Nanobody variants against a DUF192 domain-containing protein

The target was a DUF192 domain-containing protein from Alphaproteobacteria.

Target sequence: MIRRAASHIAAVALWVVTTSGLATAACSRDHVDLRGPWGQARFSVEVVDTPETRAQGLMHRKSLPARSGMLFIYEEPQRVAFWMKNTLIPLDMIFVEADGVVSHIHKNALPGDLTPIPGGDQVLVVLEVNAGIVETYGISVGTEMRHEVFSSEAAKWPC

Starting nanobody, numbered sequentially: EVQLVESGGGLVKPGGSLRLSCAASGFTSSIKLMAWFRQAPGKEREFVSAIDNGGKIEYADSVKGRFTISRDNAKNSLYLQMNSLRAEDTAVYYCAAVTNPYGPSYPNVDYVWGQGTLVTVSS

Computed backbone of the complex, before any changes:
Amino acid sequence: MIRRAASHIAAVALWVVTTSGLATAACSRDHVDLRGPWGQARFSVEVVDTPETRAQGLMHRKSLPARSGMLFIYEEPQRVAFWMKNTLIPLDMIFVEADGVVSHIHKNALPGDLTPIPGGDQVLVVLEVNAGIVETYGISVGTEMRHEVFSSEAAKWPC
Amino acid sequence: EVQLVESGGGLVKPGGSLRLSCAASGFTSSIKLMAWFRQAPGKEREFVSAIDNGGKIEYADSVKGRFTISRDNAKNSLYLQMNSLRAEDTAVYYCAAVTNPYGPSYPNVDYVWGQGTLVTVSS
């Protein structure tokens, strides 16, 4: 009888700990989640988060897998403007503010086009994927991104 | 602190040729890339051609084989030789330069712009 009462108390404590830990494990550095009225999707990402790695980006890459992307992370929300210098594959660009909300989308950026692509004034994160992904999934402004980069206080879709 | 002045625009018949020039002044040693853009009435400004410090050249598909970009580093000048001109080439042509494409906030591409020179292709 004493062992059953102790097991019930331990089981309750274990339940609380395990459920909390599982919820936080959904985020990682190496993938992002997107959700909106169009549904949900997950992309595997290569993170670039220094001036040098952001400057290189996807330059000289000959291909990108269909559910993969590059995630550009800035230190603080700021003005950004991208281009397709030395970029061999067409891309969609998804610009995200500090609350994880997509604020601007540029579709079908042309390889080698050096026209500046303004992303906005308060961009924390940019996701680059193959051109056509935005249209195929129906991804729109107001889409919510989940990734560990967004603070739990600011994020619309927390980890 | 970089200033750009375009010249050489004018009226030309279809099939004709025109050579645009762009003189750079000020802190020109900071220039990492120079480019030509154009803007037709009621249209967005569009990329035409660029050349970087290493001599790497890009052309928009619409001008490949007809336009030739070049640069004279000693004179801090950029040129655009435009051949086989068409009515669709009618636009204001802008010289542009990038001085810090890889700064701490990159990508944040920010061109310095000239005031433009008008090219009209008309019969």

All structures and effects on binding described here were computed, and none was measured in an experiment.

1. Changing the nanobody's valine 98 to isoleucine and proline 107 to serine, both in CDR3, gave a poorer predicted binder. Ile98 still lay against target Trp83. Pro107 had packed against target Arg54, Phe72 and Phe82, with a backbone hydrogen bond to Tyr74, whereas serine only grazed Gln78 and Arg79. Binder Asn108 and Val109 each lost a hydrogen bond to target Ala81, suggesting that the loop had shifted.

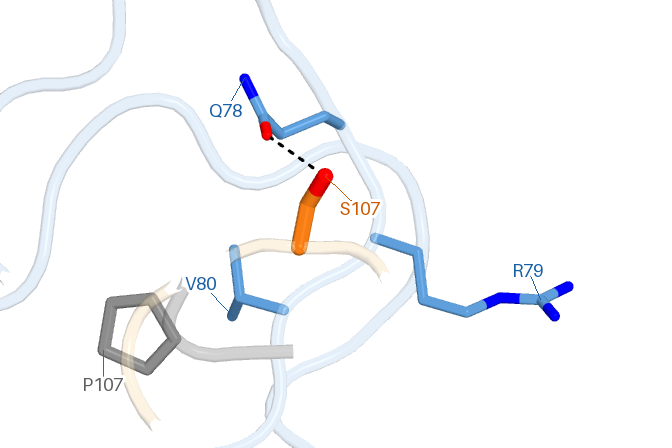
Proline 107 to serine near target Gln78, Arg79 and Val80, with the old side chain gray, the new one orange and target residues blue. Here and below, any dashes link polar atoms that lie close in one sampled model; a bond that most other predictions lack is treated as absent in the text.

2. In CDR3, proline 101 to alanine, tyrosine 102 to isoleucine and tyrosine 106 to glutamate made a far poorer predicted binder. Of the three, only Tyr106 had held steady contacts, with target Arg54 and Ala55. Trading its ring for a charge may have hurt, but the mutant could not be placed reliably on the target.

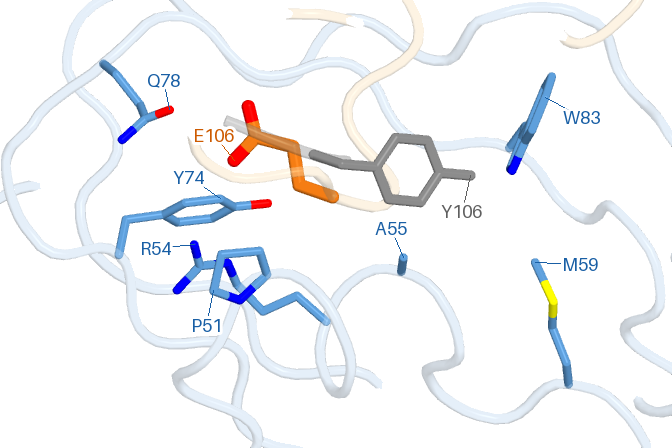
Tyrosine 106 to glutamate, with target Arg54, Ala55 and Tyr74.

3. Tyrosine 106 to serine, proline 107 to leucine and tyrosine 111 to serine also produced a much poorer predicted binder. Its binding geometry was uncertain. All three CDR3 residues had touched the target, Tyr111 by resting on Pro116 and hydrogen bonding to the Leu114 backbone, which a short serine probably could not reach.

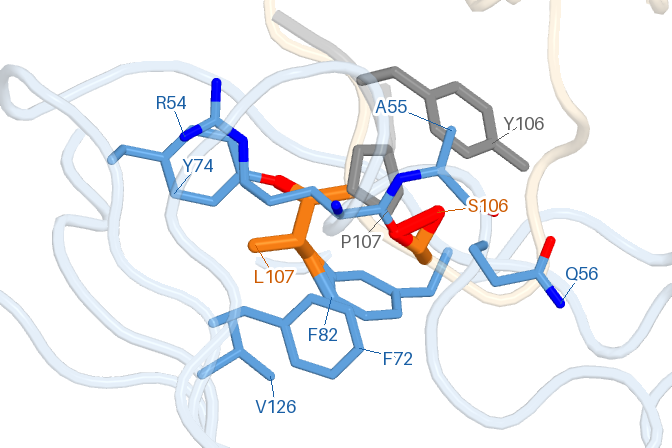
Proline 107 to leucine and tyrosine 106 to serine, with target Arg54, Phe72 and Phe82.

4. With proline 107 to phenylalanine and asparagine 108 to histidine, the nanobody was a far poorer predicted binder. Asn108 had lain against target Val80 and hydrogen bonded to the Ala81 backbone. Two larger rings may have crowded this close approach of CDR3, though no dependable model emerged to show it.

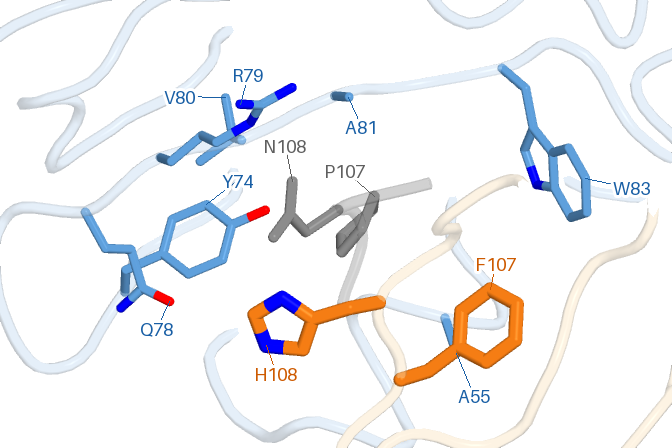
Proline 107 to phenylalanine and asparagine 108 to histidine, overlaid near target Tyr74, Val80 and Ala81.

5. Alanine 50 to glutamate and lysine 56 to leucine in CDR2, with serine 105 to methionine in CDR3, yielded a much poorer predicted binder. Leucine could not supply Lys56's hydrogen bond to target Asn86, and glutamate put a charge where Ala50 had brushed the target's nonpolar Leu114. Without a trustworthy complex, neither explanation could be checked.

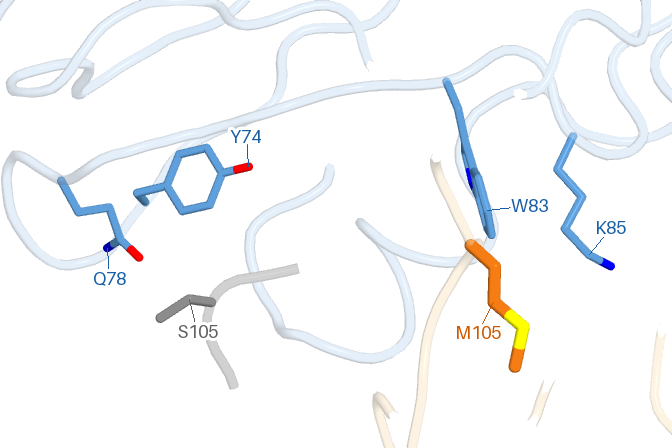
Serine 105 to methionine, overlaid near target Tyr74 and Gln78.

6. The mutant combining lysine 56 to arginine, tyrosine 102 to histidine and proline 107 to threonine was a far poorer predicted binder. Its position on the target was unresolved. Arginine kept the positive charge and Tyr102 had lacked a steady partner, so losing Pro107's packing was one possible cause.

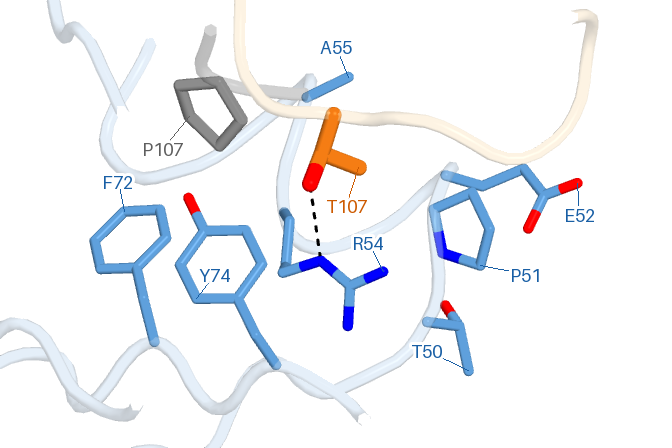
Proline 107 to threonine, with target Arg54, Phe72 and Tyr74.

7. Leucine 33 to asparagine in CDR1, with serine 105 to glutamine and tyrosine 106 to phenylalanine in CDR3, gave a much poorer predicted binder. Leu33 had sat against target Trp83, Lys85 and Leu114, a largely nonpolar surface that probably suited asparagine less well. No reliable complex emerged, and the starting sequence remained the working design.

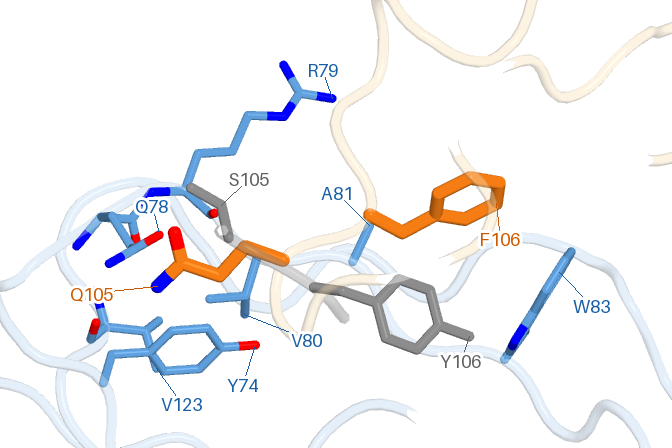
Tyrosine 106 to phenylalanine and serine 105 to glutamine, overlaid near target Tyr74, Gln78 and Trp83.

8. Lysine 56 to aspartate with proline 107 to serine made a far better predicted binder, which became the working design. Their own contacts did not explain the gain: Asp56 only grazed target Asn86, and Ser107 lightly met Arg54, Tyr74, Ala81 and Phe82. Since Ser107 had also appeared in the poorer mutant 1, the charge reversal was the likelier contributor, perhaps by relieving repulsion from target Lys85.

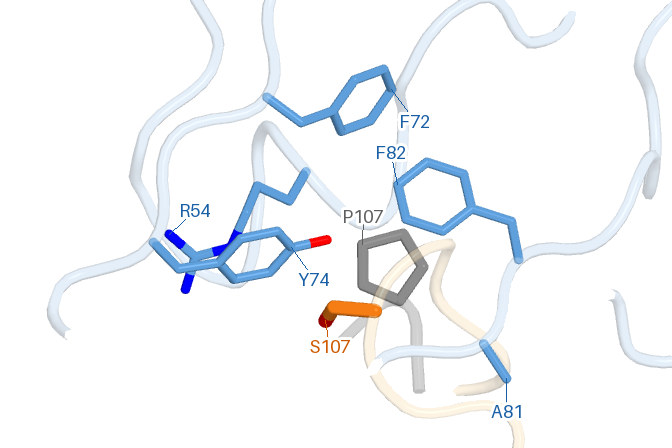
Proline 107 to serine, with target Arg54, Tyr74, Ala81 and Phe82.

9. Valine 98 to isoleucine, asparagine 108 to leucine and aspartate 110 to arginine, all in CDR3, produced a far poorer predicted binder than the new working design. Val98 had rested on target Trp83, Asn108 had only skimmed Arg79 and Ala81, and Asp110 had lacked a steady partner. The mutant could not be positioned with confidence, leaving the cause unclear.

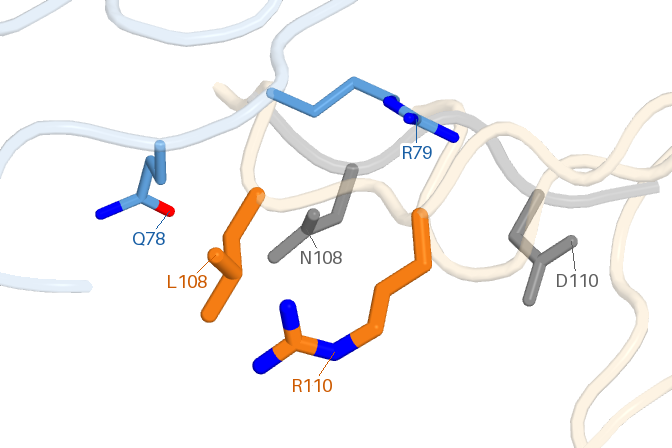
Asparagine 108 to leucine and aspartate 110 to arginine, with target Gln78 and Arg79.

10. Changing tyrosine 102 to leucine and tyrosine 111 to phenylalanine left a much poorer predicted binder. In the working design Tyr102 lay against target Pro51 and Glu52, whereas leucine met Trp83 instead. Phe111 kept the ring's contacts with target Trp83 and Pro116 but, lacking a hydroxyl, lost the hydrogen bond to the Leu114 backbone. Either loss could have mattered.

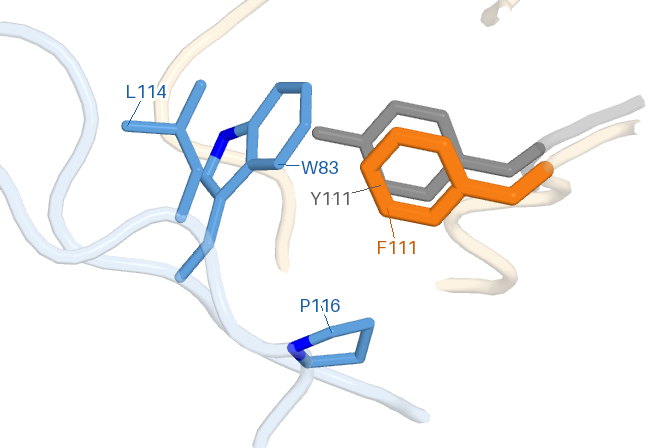
Tyrosine 111 to phenylalanine, with target Trp83, Leu114 and Pro116.

11. Glutamate 58 to isoleucine in CDR2, with serine 107 to methionine and valine 109 to tyrosine in CDR3, resulted in a far poorer predicted binder. Glu58 had contacted target Gly112 and Leu114, while Val109 had nestled among Ala81, Trp83 and Pro116. Tyrosine may have been too large for that space, although the mutant's placement was uncertain.

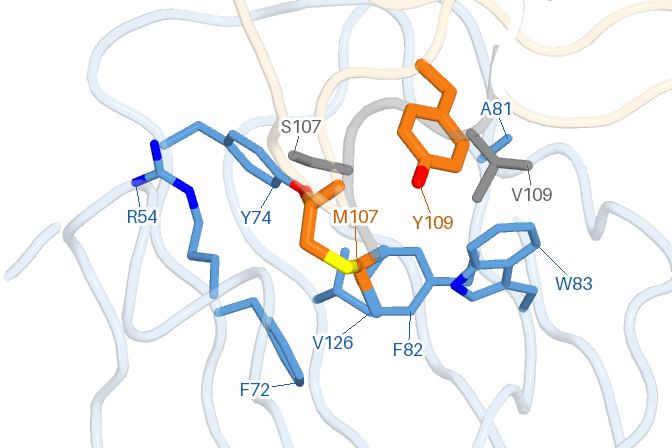
Serine 107 to methionine and valine 109 to tyrosine, with target Tyr74, Ala81 and Trp83.

12. With aspartate 52 to tyrosine in CDR2 and asparagine 108 to glutamate in CDR3, the mutant was a much poorer predicted binder. Tyrosine removed the charge behind Asp52's salt bridge to target Lys85, a plausible cost. Glu108 might have paired with target Arg79, but there was no dependable model to support this.

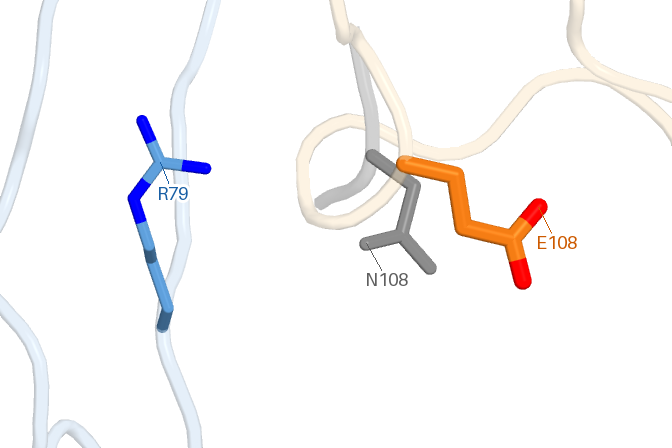
Asparagine 108 to glutamate, with target Arg79.

13. Threonine 99 to glycine, proline 104 to tyrosine and serine 107 to proline gave a comparable predicted binder and were not kept. Position 99 had no steady contact either way. Pro104 had packed against target Trp83 and Lys85, whereas tyrosine only brushed Ala55 and Trp83. The restored Pro107 settled against target Arg54 and Phe82, possibly offsetting that loss.

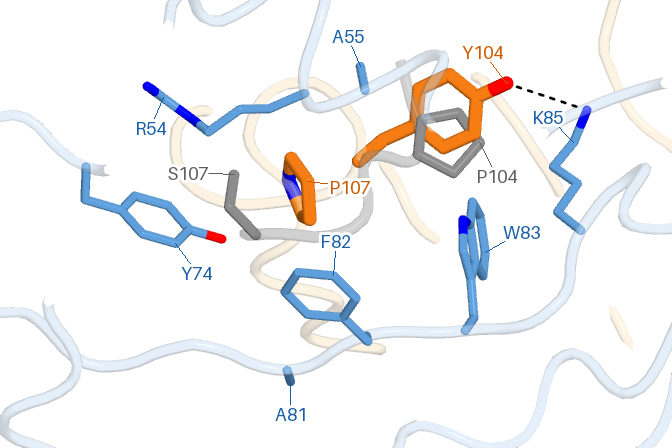
Proline 104 to tyrosine and serine 107 to proline, with target Arg54, Phe82, Trp83 and Lys85.

14. Leucine 33 to isoleucine and tyrosine 102 to glycine made a far poorer predicted binder. Its orientation was ill defined. Isoleucine branches nearer the backbone and may have fitted target Trp83, Lys85 and Leu114 less well, while glycine removed the ring that had covered Pro51 and Glu52 and probably loosened CDR3.

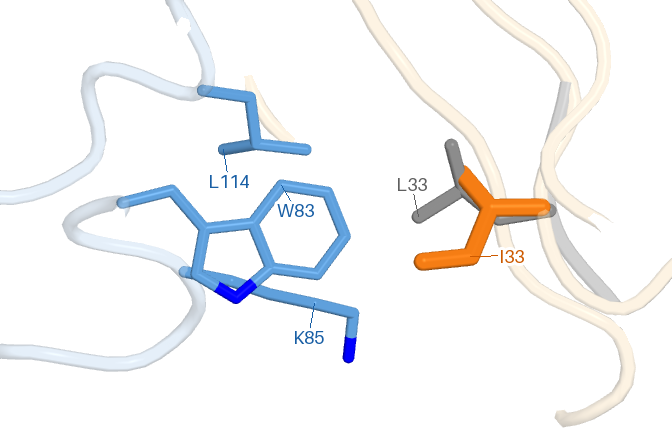
Leucine 33 to isoleucine, overlaid near target Trp83, Lys85 and Leu114.

15. Lysine 32 to tyrosine in CDR1, with asparagine 108 to leucine and aspartate 110 to arginine, gave a better predicted binder, and all three entered the working design. Lys32 had made no steady contact, but tyrosine lay against target Trp83 and Lys85 and hydrogen bonded to the latter. Leu108 packed along target Arg79, Val80 and Ala81, while Arg110 stayed free. Binder Val109 gained contact with target Phe82, and framework Phe37 lost its contact with target Pro116. Mutant 9 had shared Leu108 and Arg110, so the difference between the two lay in gaining Tyr32, keeping Val98, or both.

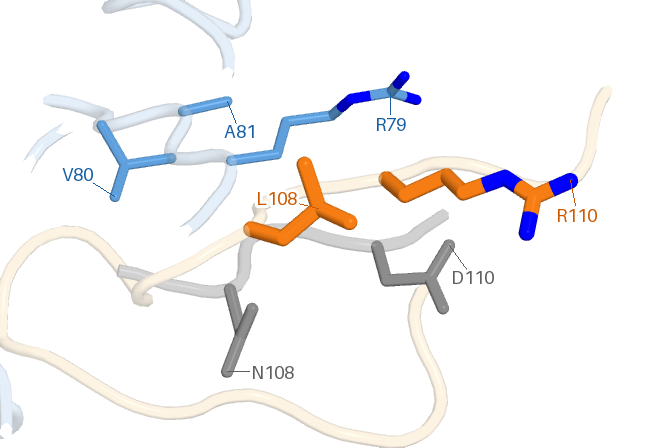
Asparagine 108 to leucine and aspartate 110 to arginine, with target Arg79, Val80 and Ala81.

16. After valine 98 to isoleucine and proline 101 to aspartate, predicted binding was about the same, and the working design stood. Ile98 retained the contact with target Trp83, although binder Tyr111 lost its own, and position 101 remained without a partner. The extra methyl group was apparently tolerated in this setting.

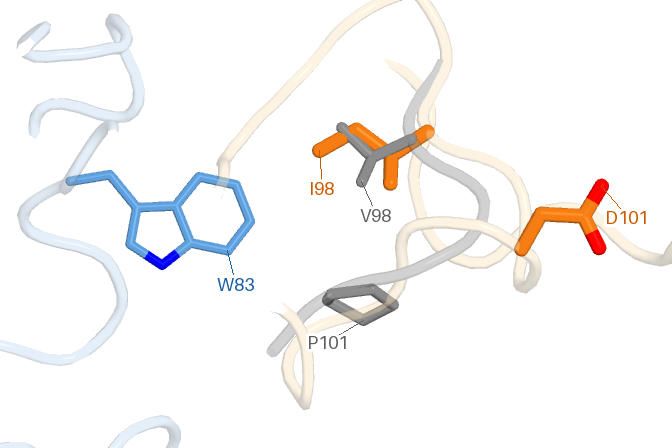
Valine 98 to isoleucine and proline 101 to aspartate, with target Trp83.

17. Valine 98 to phenylalanine with serine 107 to leucine produced a much poorer predicted binder. Val98 had abutted target Trp83, and Ser107 had by now come to rest on Tyr74 and formed a backbone hydrogen bond with Ala81. Added bulk may have disrupted either site, but the complex could not be modelled reliably.

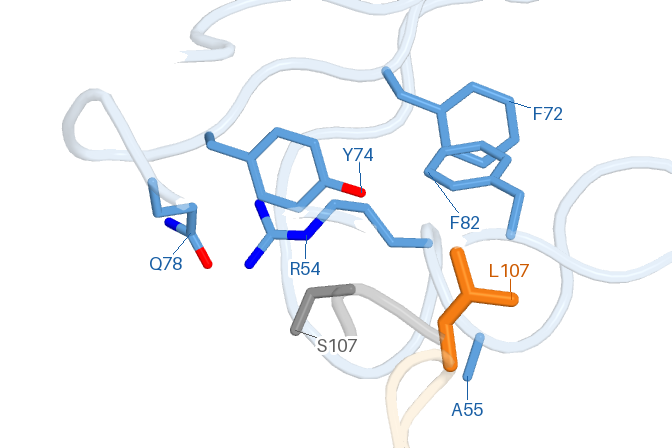
Serine 107 to leucine, overlaid near target Arg54, Tyr74 and Phe82.

18. Asparagine 100 to aspartate and tyrosine 102 to arginine left a similar predicted binder and were not adopted. Position 100 had no steady contact before or after. Arginine gave up Tyr102's contact with target Pro51, which suggested that this contact contributed little to the working design.

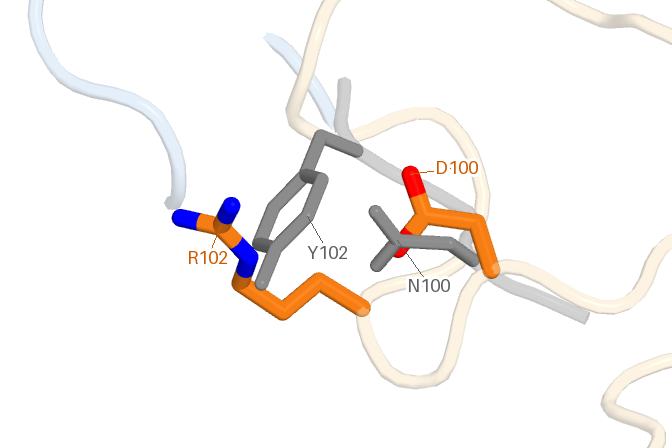
Tyrosine 102 to arginine and asparagine 100 to aspartate, with no target residue near enough to draw.

The best design was mutant 15, a far better predicted binder than the start, with a confidently modelled interface. It carried Asp56 and Ser107 from mutant 8, plus Tyr32, Leu108 and Arg110.

Final sequence: EVQLVESGGGLVKPGGSLRLSCAASGFTSSIYLMAWFRQAPGKEREFVSAIDNGGDIEYADSVKGRFTISRDNAKNSLYLQMNSLRAEDTAVYYCAAVTNPYGPSYSLVRYVWGQGTLVTVSS

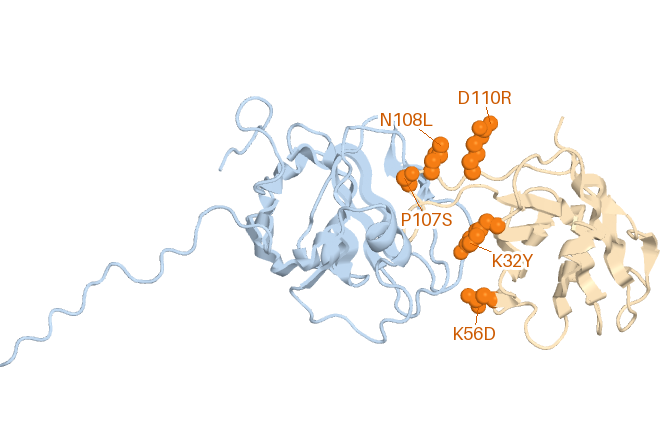
The final complex, with the target pale blue, the binder pale orange and side chains that differ from the start as orange spheres.

The predictions favored a binder that surrounded target Trp83 and Lys85. Binder Tyr32 and Leu33 packed against both, Val98 added a compact nonpolar contact with Trp83, and Asp52 and Asp56 formed salt bridges to Lys85 in the final model. Along the target's stretch from Arg79 to Trp83, they favored a small serine or proline at binder position 107, leucine at 108 when accompanied by Tyr32, and valine at 109, with backbone hydrogen bonds to target Ala81. Binder Phe37, Phe47, Glu58 and Tyr111 covered the target loop from Gly112 to Pro116, with Tyr111 supplying both a ring and a hydrogen bond.

The predictions disfavored mutants with bulky side chains at 107, aromatic rings at 98 or 109, or replacements for Leu33, Asp52 or Tyr111, while positions 99 to 102 accepted some changes. Because every mutant combined changes, these preferences for single positions remained inferences.